The target is cellulose synthase from Caulobacteraceae, possibly just one domain of it.

Target sequence: MLKSLSSRTAAPEAAKVADAADLRYLAARQFSAQWRAVMLAMADELFENFSAQEAWGFYRQIGLRVSRSVALPPVKTLEELEASLNVVLAEMDWGYVSLSLADSAIAIRHRAYPGQYLEDASGHWRRAFCALLEGVYTVWLQSQGGRPEMTATHREGASDDVLEFSYGL

Starting minibinder: MKEKIREAFKKRYLEEFPDEEEYFNKELDKIFEEKESKGESLEQAILKSLEGYDAFMWLNEDGEAKMLKARR

Folding the sequences together gives this model.
């Protein structure tokens, strides 16, 4: 009687710990080289030559416009909403989001935004993307039947790497 | 007005949690008394009370209460 040697189970290999420098190199390639310089320069131009309110308002309006082209299914739970948002965000390479309840609002934590690991000494690109996401999350969450007064508002968090918003009244 | 809002939130809440009417009524009575003295909107006061039930609720433009349950 022949017993198969294929019945032996090999021990799983230890998970490889990614080097931070390798991760930065790979992450930099997610921001399209075709558009990177233009997007960074536009953020610098707007925030250096217009008021902060005007520049923020411009990017927020772009966010409102971009998000209207995406339809989200109606959902019953924050988990379902988070999953739907993450499908759309992943298709756009815009990172990912987690949702929770805090302070009578939906707390929105956005991670891995495009260009997060690039040189952004002024911080203008991060600020532009925060403004853009403010518009995006306003439209997307309103799509679940919200009133026009319910908006997403950017909140400064503990880390520059996590973009935080509060959706509600 | 306030009673209409109360009934809208109660209706939607009991669709999800049908066995909790008495508890919900007691919580709303506390919210009405406490939040009127603090000047908060009734909608925001109800939202704060419902954080313990892991739910986000709001009124839509038609005056209907909507809900998103938090993951648990």
């Amino acid at each position: 009687m022949l017993k198969s040697l294929s019945s032996r189970t090999a021990a799983p290999e230890a998970a490889k710990v990614a080097d931070a420098a390798d991760l930065r190199y790979l992450a930099a390639r997610q921001f399209s080289a075709q558009w990177r310089a233009v997007m960074l320069a536009m953020a610098d131009e707007l925030f250096e030559n217009f008021s902060a309110q005007e520049a923020w308002g411009f990017y927020r309006q772009i966010g409102l416009r971009v998000s209207r082209s995406v339809a989200l299914p109606p959902v019953k739970t924050l988990e379902e909403l988070e999953a739907s948002l993450n499908v759309v965000l992943a298709e756009m390479d815009w990172g990912y989001v987690s949702l929770s309840l805090a302070d009578s609002a939906i707390a929105i934590r956005h991670r891995a935004y495009p260009g997060q690991y690039l040189e952004d000494a002024s911080g203008h690109w991060r600020r532009a993307f925060c403004a853009l996401l403010e518009g995006v999350y306003t439209v997307w969450l309103q799509s679940q039947g919200g009133r026009p007064e319910m908006t997403a508002t950017h909140r400064e968090g503990a880390s520059d790497d996590v973009l935080e918003f509060s959706y509600g009244l | 007005m306030k009673e209409k809002i109360r009934e809208a939130f109660k209706k939607r809440y009991l669709e999800e949690f049908p066995d909790e009417e008495e508890y919900f009524n007691k919580e709303l009575d506390k919210i009405f008394e406490e939040k009127e003295s603090k000047g908060e909107s009734l909608e925001q006061a109800i939202l704060k009370s419902l954080e313990g039930y892991d739910a986000f609720m709001w009124l839509n433009e038609d005056g209907e209460a909507k809900m998103l349950k938090a993951r648990r």

Every structure and every verdict on binding here is computed, and none has been measured.

Q: In the binder's third strand, K69 makes backbone hydrogen bonds with target K76 and L78. What does K69->F do?

A: Predicted affinity is much higher, and this variant becomes the template. F69 keeps the backbone bonds and adds packing against target K76 and T77, while binder E16 gains a salt bridge to K76. Removing a positive charge beside the target's lysine may be what helps.

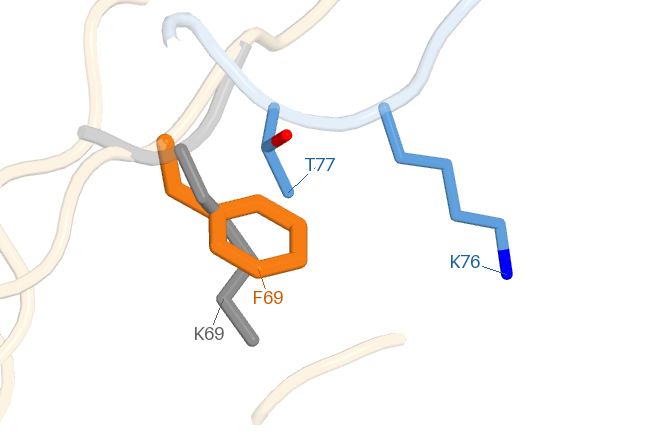
K69->F beside target K76 and T77, with the old side chain gray, the new one orange and target residues blue. Here and below, any dashes link polar atoms that lie close in one sampled model; the text counts only contacts that most of the models share.

Q: Binder I46, in the first strand, rests on target L101 and S104, and F56, in the second, on L101, A105, I106 and M150. How do I46->E and F56->W fare together?

A: The pair is expected to reduce affinity, so the template stays. W56 also reaches target S104 and Y167, but E46 trades its packing for a hydrogen bond to the S104 backbone. A charge probably suits this greasy patch poorly, though either mutation could be responsible.

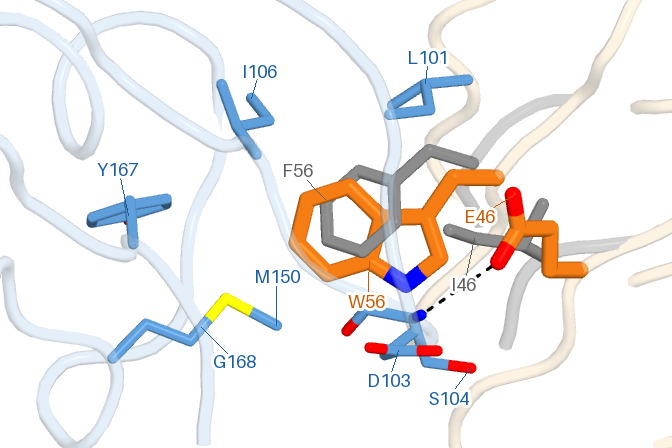
I46->E and F56->W near target L101, S104, I106, M150 and Y167.

Q: In the binder's second strand, D54 grazes target L101, and N60 grazes G145 and R147. What follows from D54->V with N60->L?

A: Predicted affinity is far lower, and the model cannot place the binder with confidence. Such faint contacts do not explain the drop. Swapping polar side chains for greasy ones might disturb the binder's own sheet.

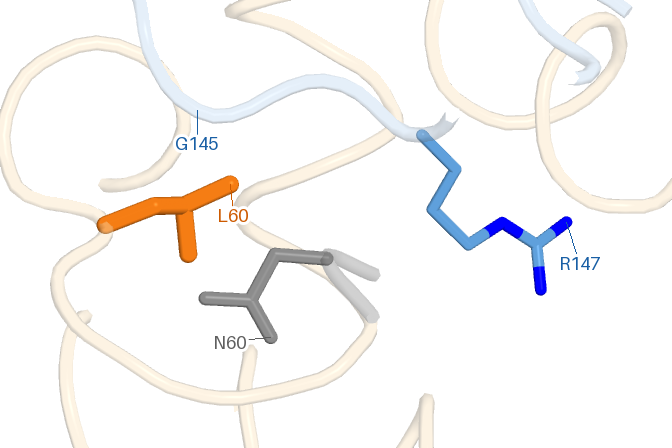
N60->L near target G145 and R147, with the variant overlaid on the template's pose.

Q: Binder W58, also in the second strand, lies against target Q144, G145 and M150 and hydrogen-bonds to the G145 backbone. What about W58->H?

A: This mutation is expected to reduce affinity sharply, and no reliable docked position emerges. Histidine is smaller and more polar, so it likely makes a poor cover for the target's methionine and glycine-rich loop.

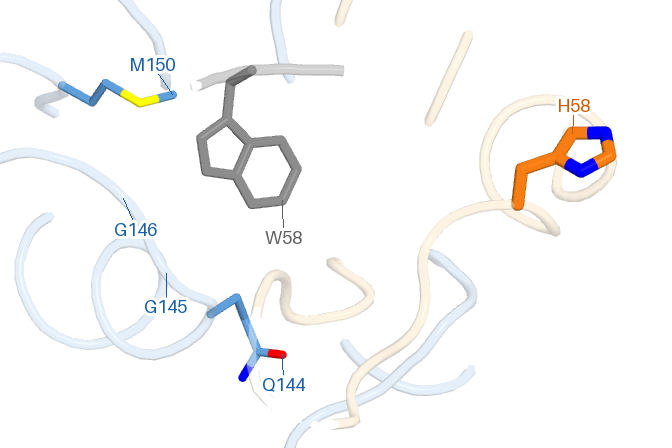
W58->H near target Q144, G145, G146 and M150, with the variant superimposed on the template's pose.

Q: Binder I46 contacts target L101 and S104, while L68, in the third strand, lies along V75, K76 and T77. How does the template respond to I46->Y and L68->W?

A: Predicted affinity is lower. Y46 keeps the same partners, but W68 moves to target L81, I106, L141, Q144 and Y167, and binder W58 loses touch with Q144. The bulky ring may crowd its neighbors, although the tyrosine could also be at fault.

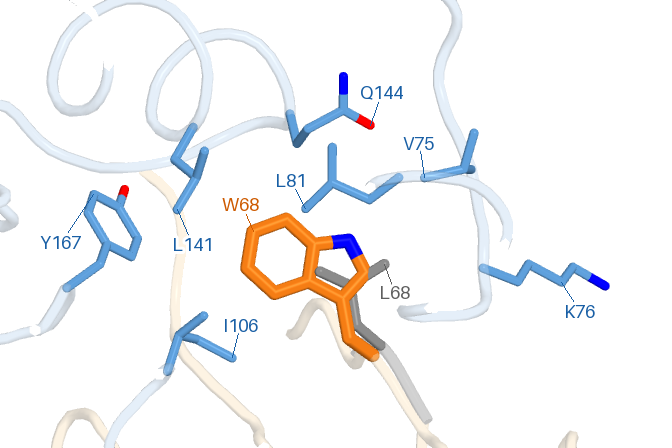
L68->W among target V75, K76, L81, I106, L141, Q144 and Y167.

Q: Binder F69 pairs with the backbone of target K76 and L78 and packs against K76 and T77, while neighboring A70 touches L78. What comes of F69->Y plus A70->F?

A: Together they are expected to reduce affinity. Y69 preserves the old contacts, and F70 extends to target E79 and L101. The contacts do not account for the loss, but a ring may be too large for position 70.

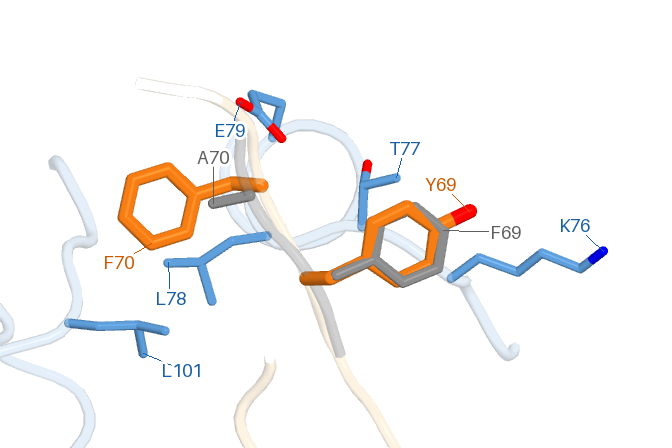
F69->Y and A70->F beside target K76, T77, L78, E79 and L101.

Q: With binder I46 on target L101 and S104, and A70 on L78, what is the effect of I46->T and A70->L?

A: Predicted affinity falls a long way. T46 gives up its packing and hydrogen-bonds to the backbone of target A102 and S104, while L70 leaves L78 for E79. Both positions lose a leucine partner, which plausibly costs more than the new bonds return.

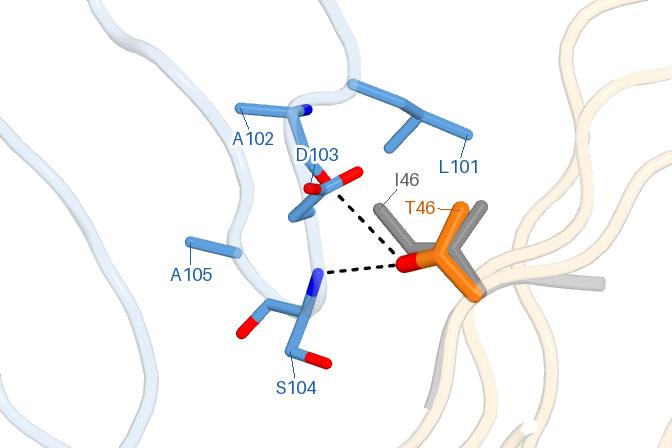
I46->T beside the target stretch from L101 to A105.

Q: E16, in the binder's first helix, forms a salt bridge with target K76, and D54 brushes L101. Where do E16->K and D54->S lead?

A: Predicted affinity is about the same, and the template is kept. K16 has no lasting contact with the target, and S54 still only brushes L101. Unless the mutations offset each other, the salt bridge contributes little, as is common for exposed charge pairs.

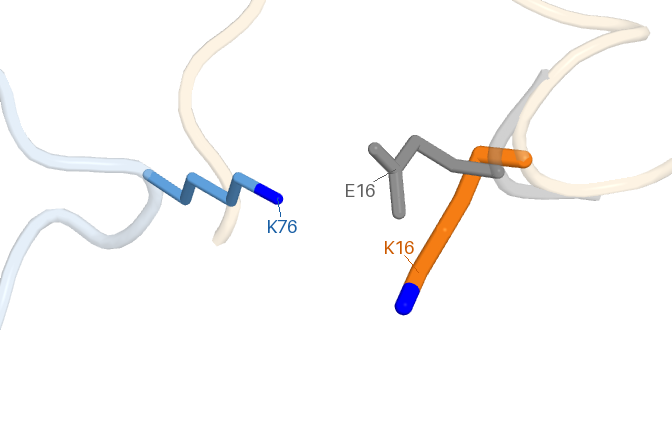
E16->K near target K76.

Q: Binder F69 lays its ring against target K76 and T77 and bonds to the backbone of K76 and L78. What happens with F69->L?

A: Little change in affinity is expected, so F69 stays. L69 retains the backbone bonds without the packing, and binder A70 picks up target L101. The ring therefore seems dispensable, and the earlier gain may owe more to replacing lysine with an uncharged, hydrophobic residue.

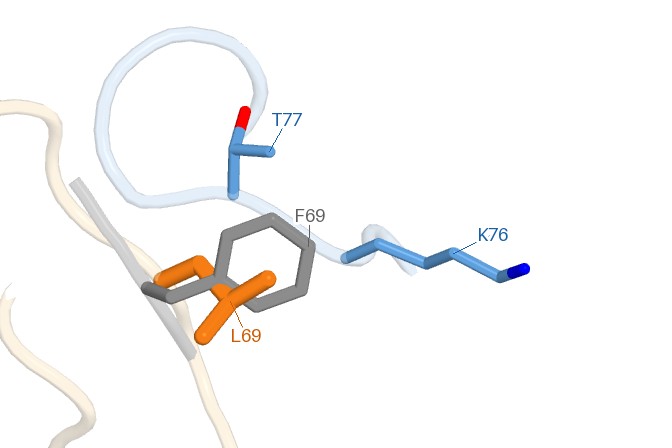
F69->L beside target K76 and T77.

Q: Binder D54 has a glancing contact with target L101, as does third-strand R71 with E79. How do D54->H and R71->K compare with the template?

A: Their predicted affinity is lower. H54 remains marginal, K71 has no stable target partner, and binder E61 slips off target R147. Lysine's shorter reach might matter, but these small shifts offer no clear explanation.

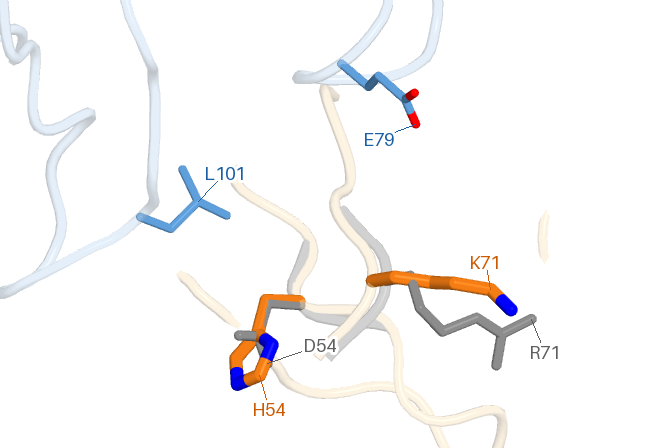
D54->H and R71->K near target L101 and E79.

Q: From a binder loop, E43 packs against target R147 and forms a salt bridge with it, while D54 skims L101. What do E43->N and D54->L bring?

A: The combination is expected to reduce affinity. L54 now packs against target L101 and binder N60 gains a backbone hydrogen bond to R147, but N43 only skims R147 and L169, and binder E61 loses R147 too. The missing charge pair is a likely cause, though it is not tested alone.

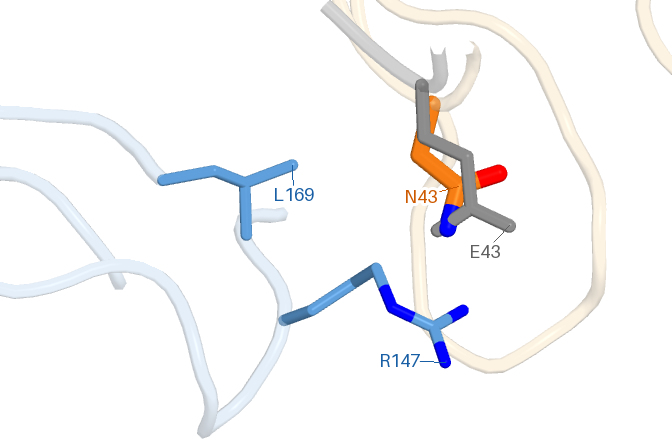
E43->N near target R147 and L169.

Q: Binder L68 runs along target V75, K76 and T77. What is the result of L68->I?

A: Predicted affinity is essentially unchanged, and L68 is retained. I68 shifts toward target T77, L78 and L81. This surface appears to accept either shape of medium-sized hydrophobic side chain.

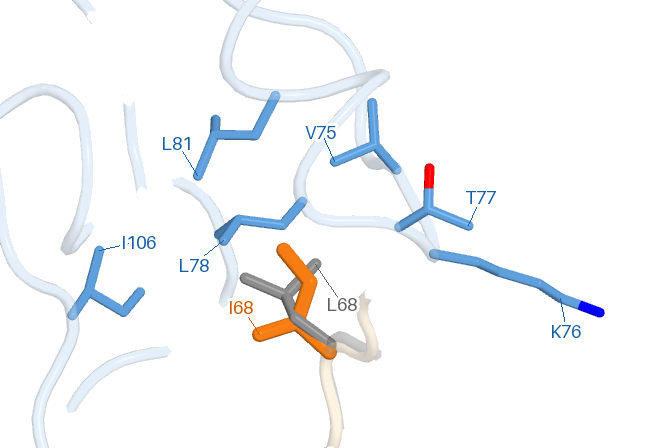
L68->I among target V75, K76, T77, L78, L81 and I106.

Q: Binder N60 lightly touches target G145 and R147, and K66, in the third strand, lightly touches Q144 and G145. What do N60->D and K66->R do?

A: They are expected to enhance affinity, and both enter the template. R66 hydrogen-bonds to the backbone of target Q144, while D60 stays in light contact. Binder A70 gains target L101, although W58 loses Q144 and F69 loses its side-chain packing. Arginine's new bond may help, as may a negative charge near target R147, but their shares cannot be separated.

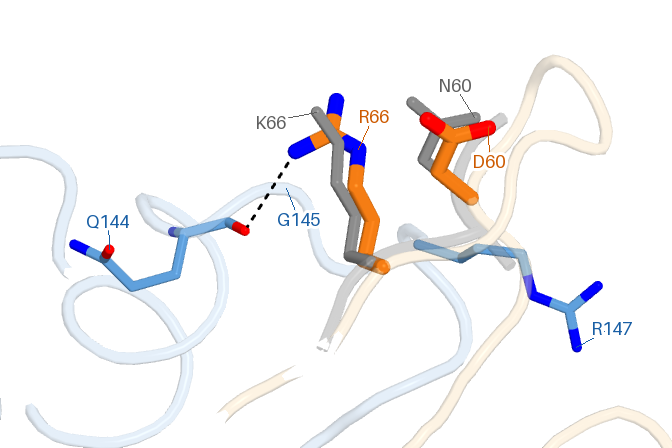
N60->D and K66->R near target Q144, G145 and R147.

Q: Binder I46 still sits on target L101 and S104, with D54 at the fringe of L101. How does the variant with I46->V and D54->T do?

A: Predicted affinity is lower, and neither mutation is kept. V46 touches target D103 and S104 but no longer L101. T54 packs against that leucine, while binder A70 loses it. Valine may simply be too short, although the threonine could contribute.

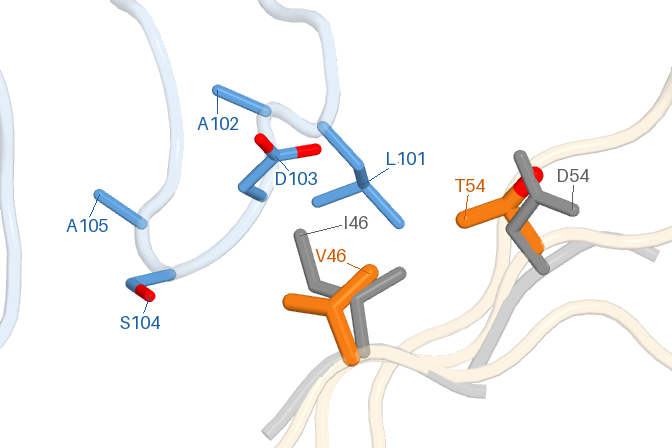
I46->V and D54->T beside target L101 through A105.

Q: L28, in the binder's second helix, has no persistent target contact. W58 covers target G145, G146 and M150 and hydrogen-bonds to the G145 backbone. What follows from L28->I with W58->F?

A: Predicted affinity is higher, and both mutations are carried forward. F58 packs against target Q144, G146 and M150 without the hydrogen bond, and binder F56 adds target S104. Set beside the histidine variant, this suggests that a hydrophobic ring matters more here than a hydrogen-bond donor. I28 stays off the interface but could act through the binder's fold.

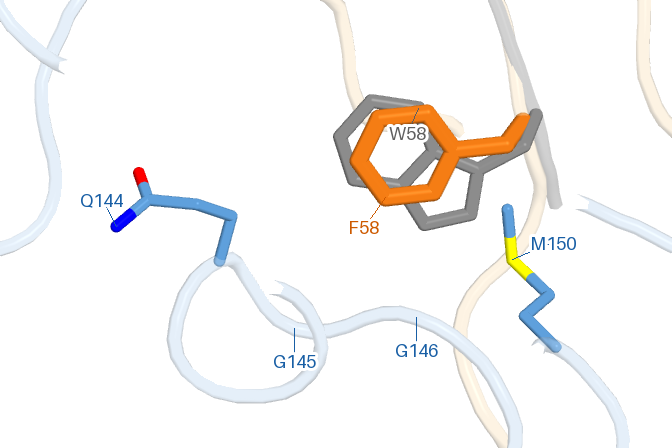
W58->F against target Q144, G145, G146 and M150.

The best design overall carries L28->I, W58->F, N60->D, K66->R and K69->F. Its predicted affinity is far higher than that of the starting binder, and its interface is modelled with confidence.

Final sequence: MKEKIREAFKKRYLEEFPDEEEYFNKEIDKIFEEKESKGESLEQAILKSLEGYDAFMFLDEDGEARMLFARR

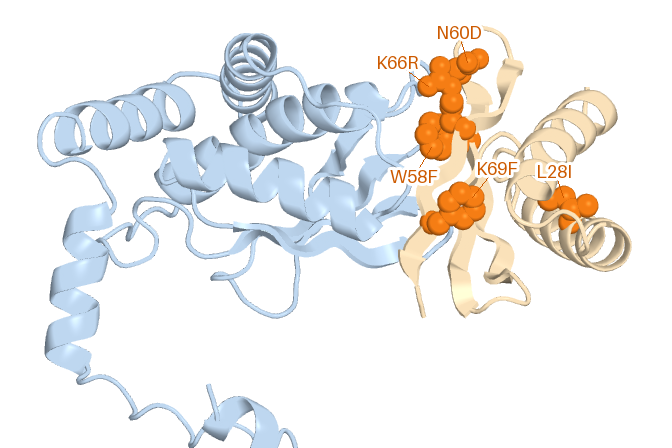
The whole final complex, with the target pale blue, the binder pale orange and the side chains that differ from the start as orange spheres.

Against this target, the predictions favor a binder sheet with a hydrophobic face and a backbone edge that pairs with target K76 and L78. Binder position 69 makes that pairing and does best with phenylalanine or leucine. Beside it, leucine or isoleucine suits position 68, and a small alanine at 70 fits against target L78 and L101. Binder I46 and F56 cover the patch around target L101 and S104, with F56 reaching I106 and M150, and the nonpolar ring of F58 lies against Q144, G146 and M150.

At the rim, the predictions favor binder E43 paired with target R147, D60 nearby, and R66 bonding to the backbone of target Q144. The salt bridge from binder E16 seems optional.

The clearest things to avoid in the binder are lysine at 69 and histidine at 58. Predicted affinity is also lower whenever I46 is replaced, position 70 is enlarged, position 68 takes tryptophan or position 54 takes a hydrophobic residue, though each of those changes comes with a second mutation. Extra contacts alone are a poor guide, since bulky side chains that touch more of this target often appear in variants predicted to bind less well.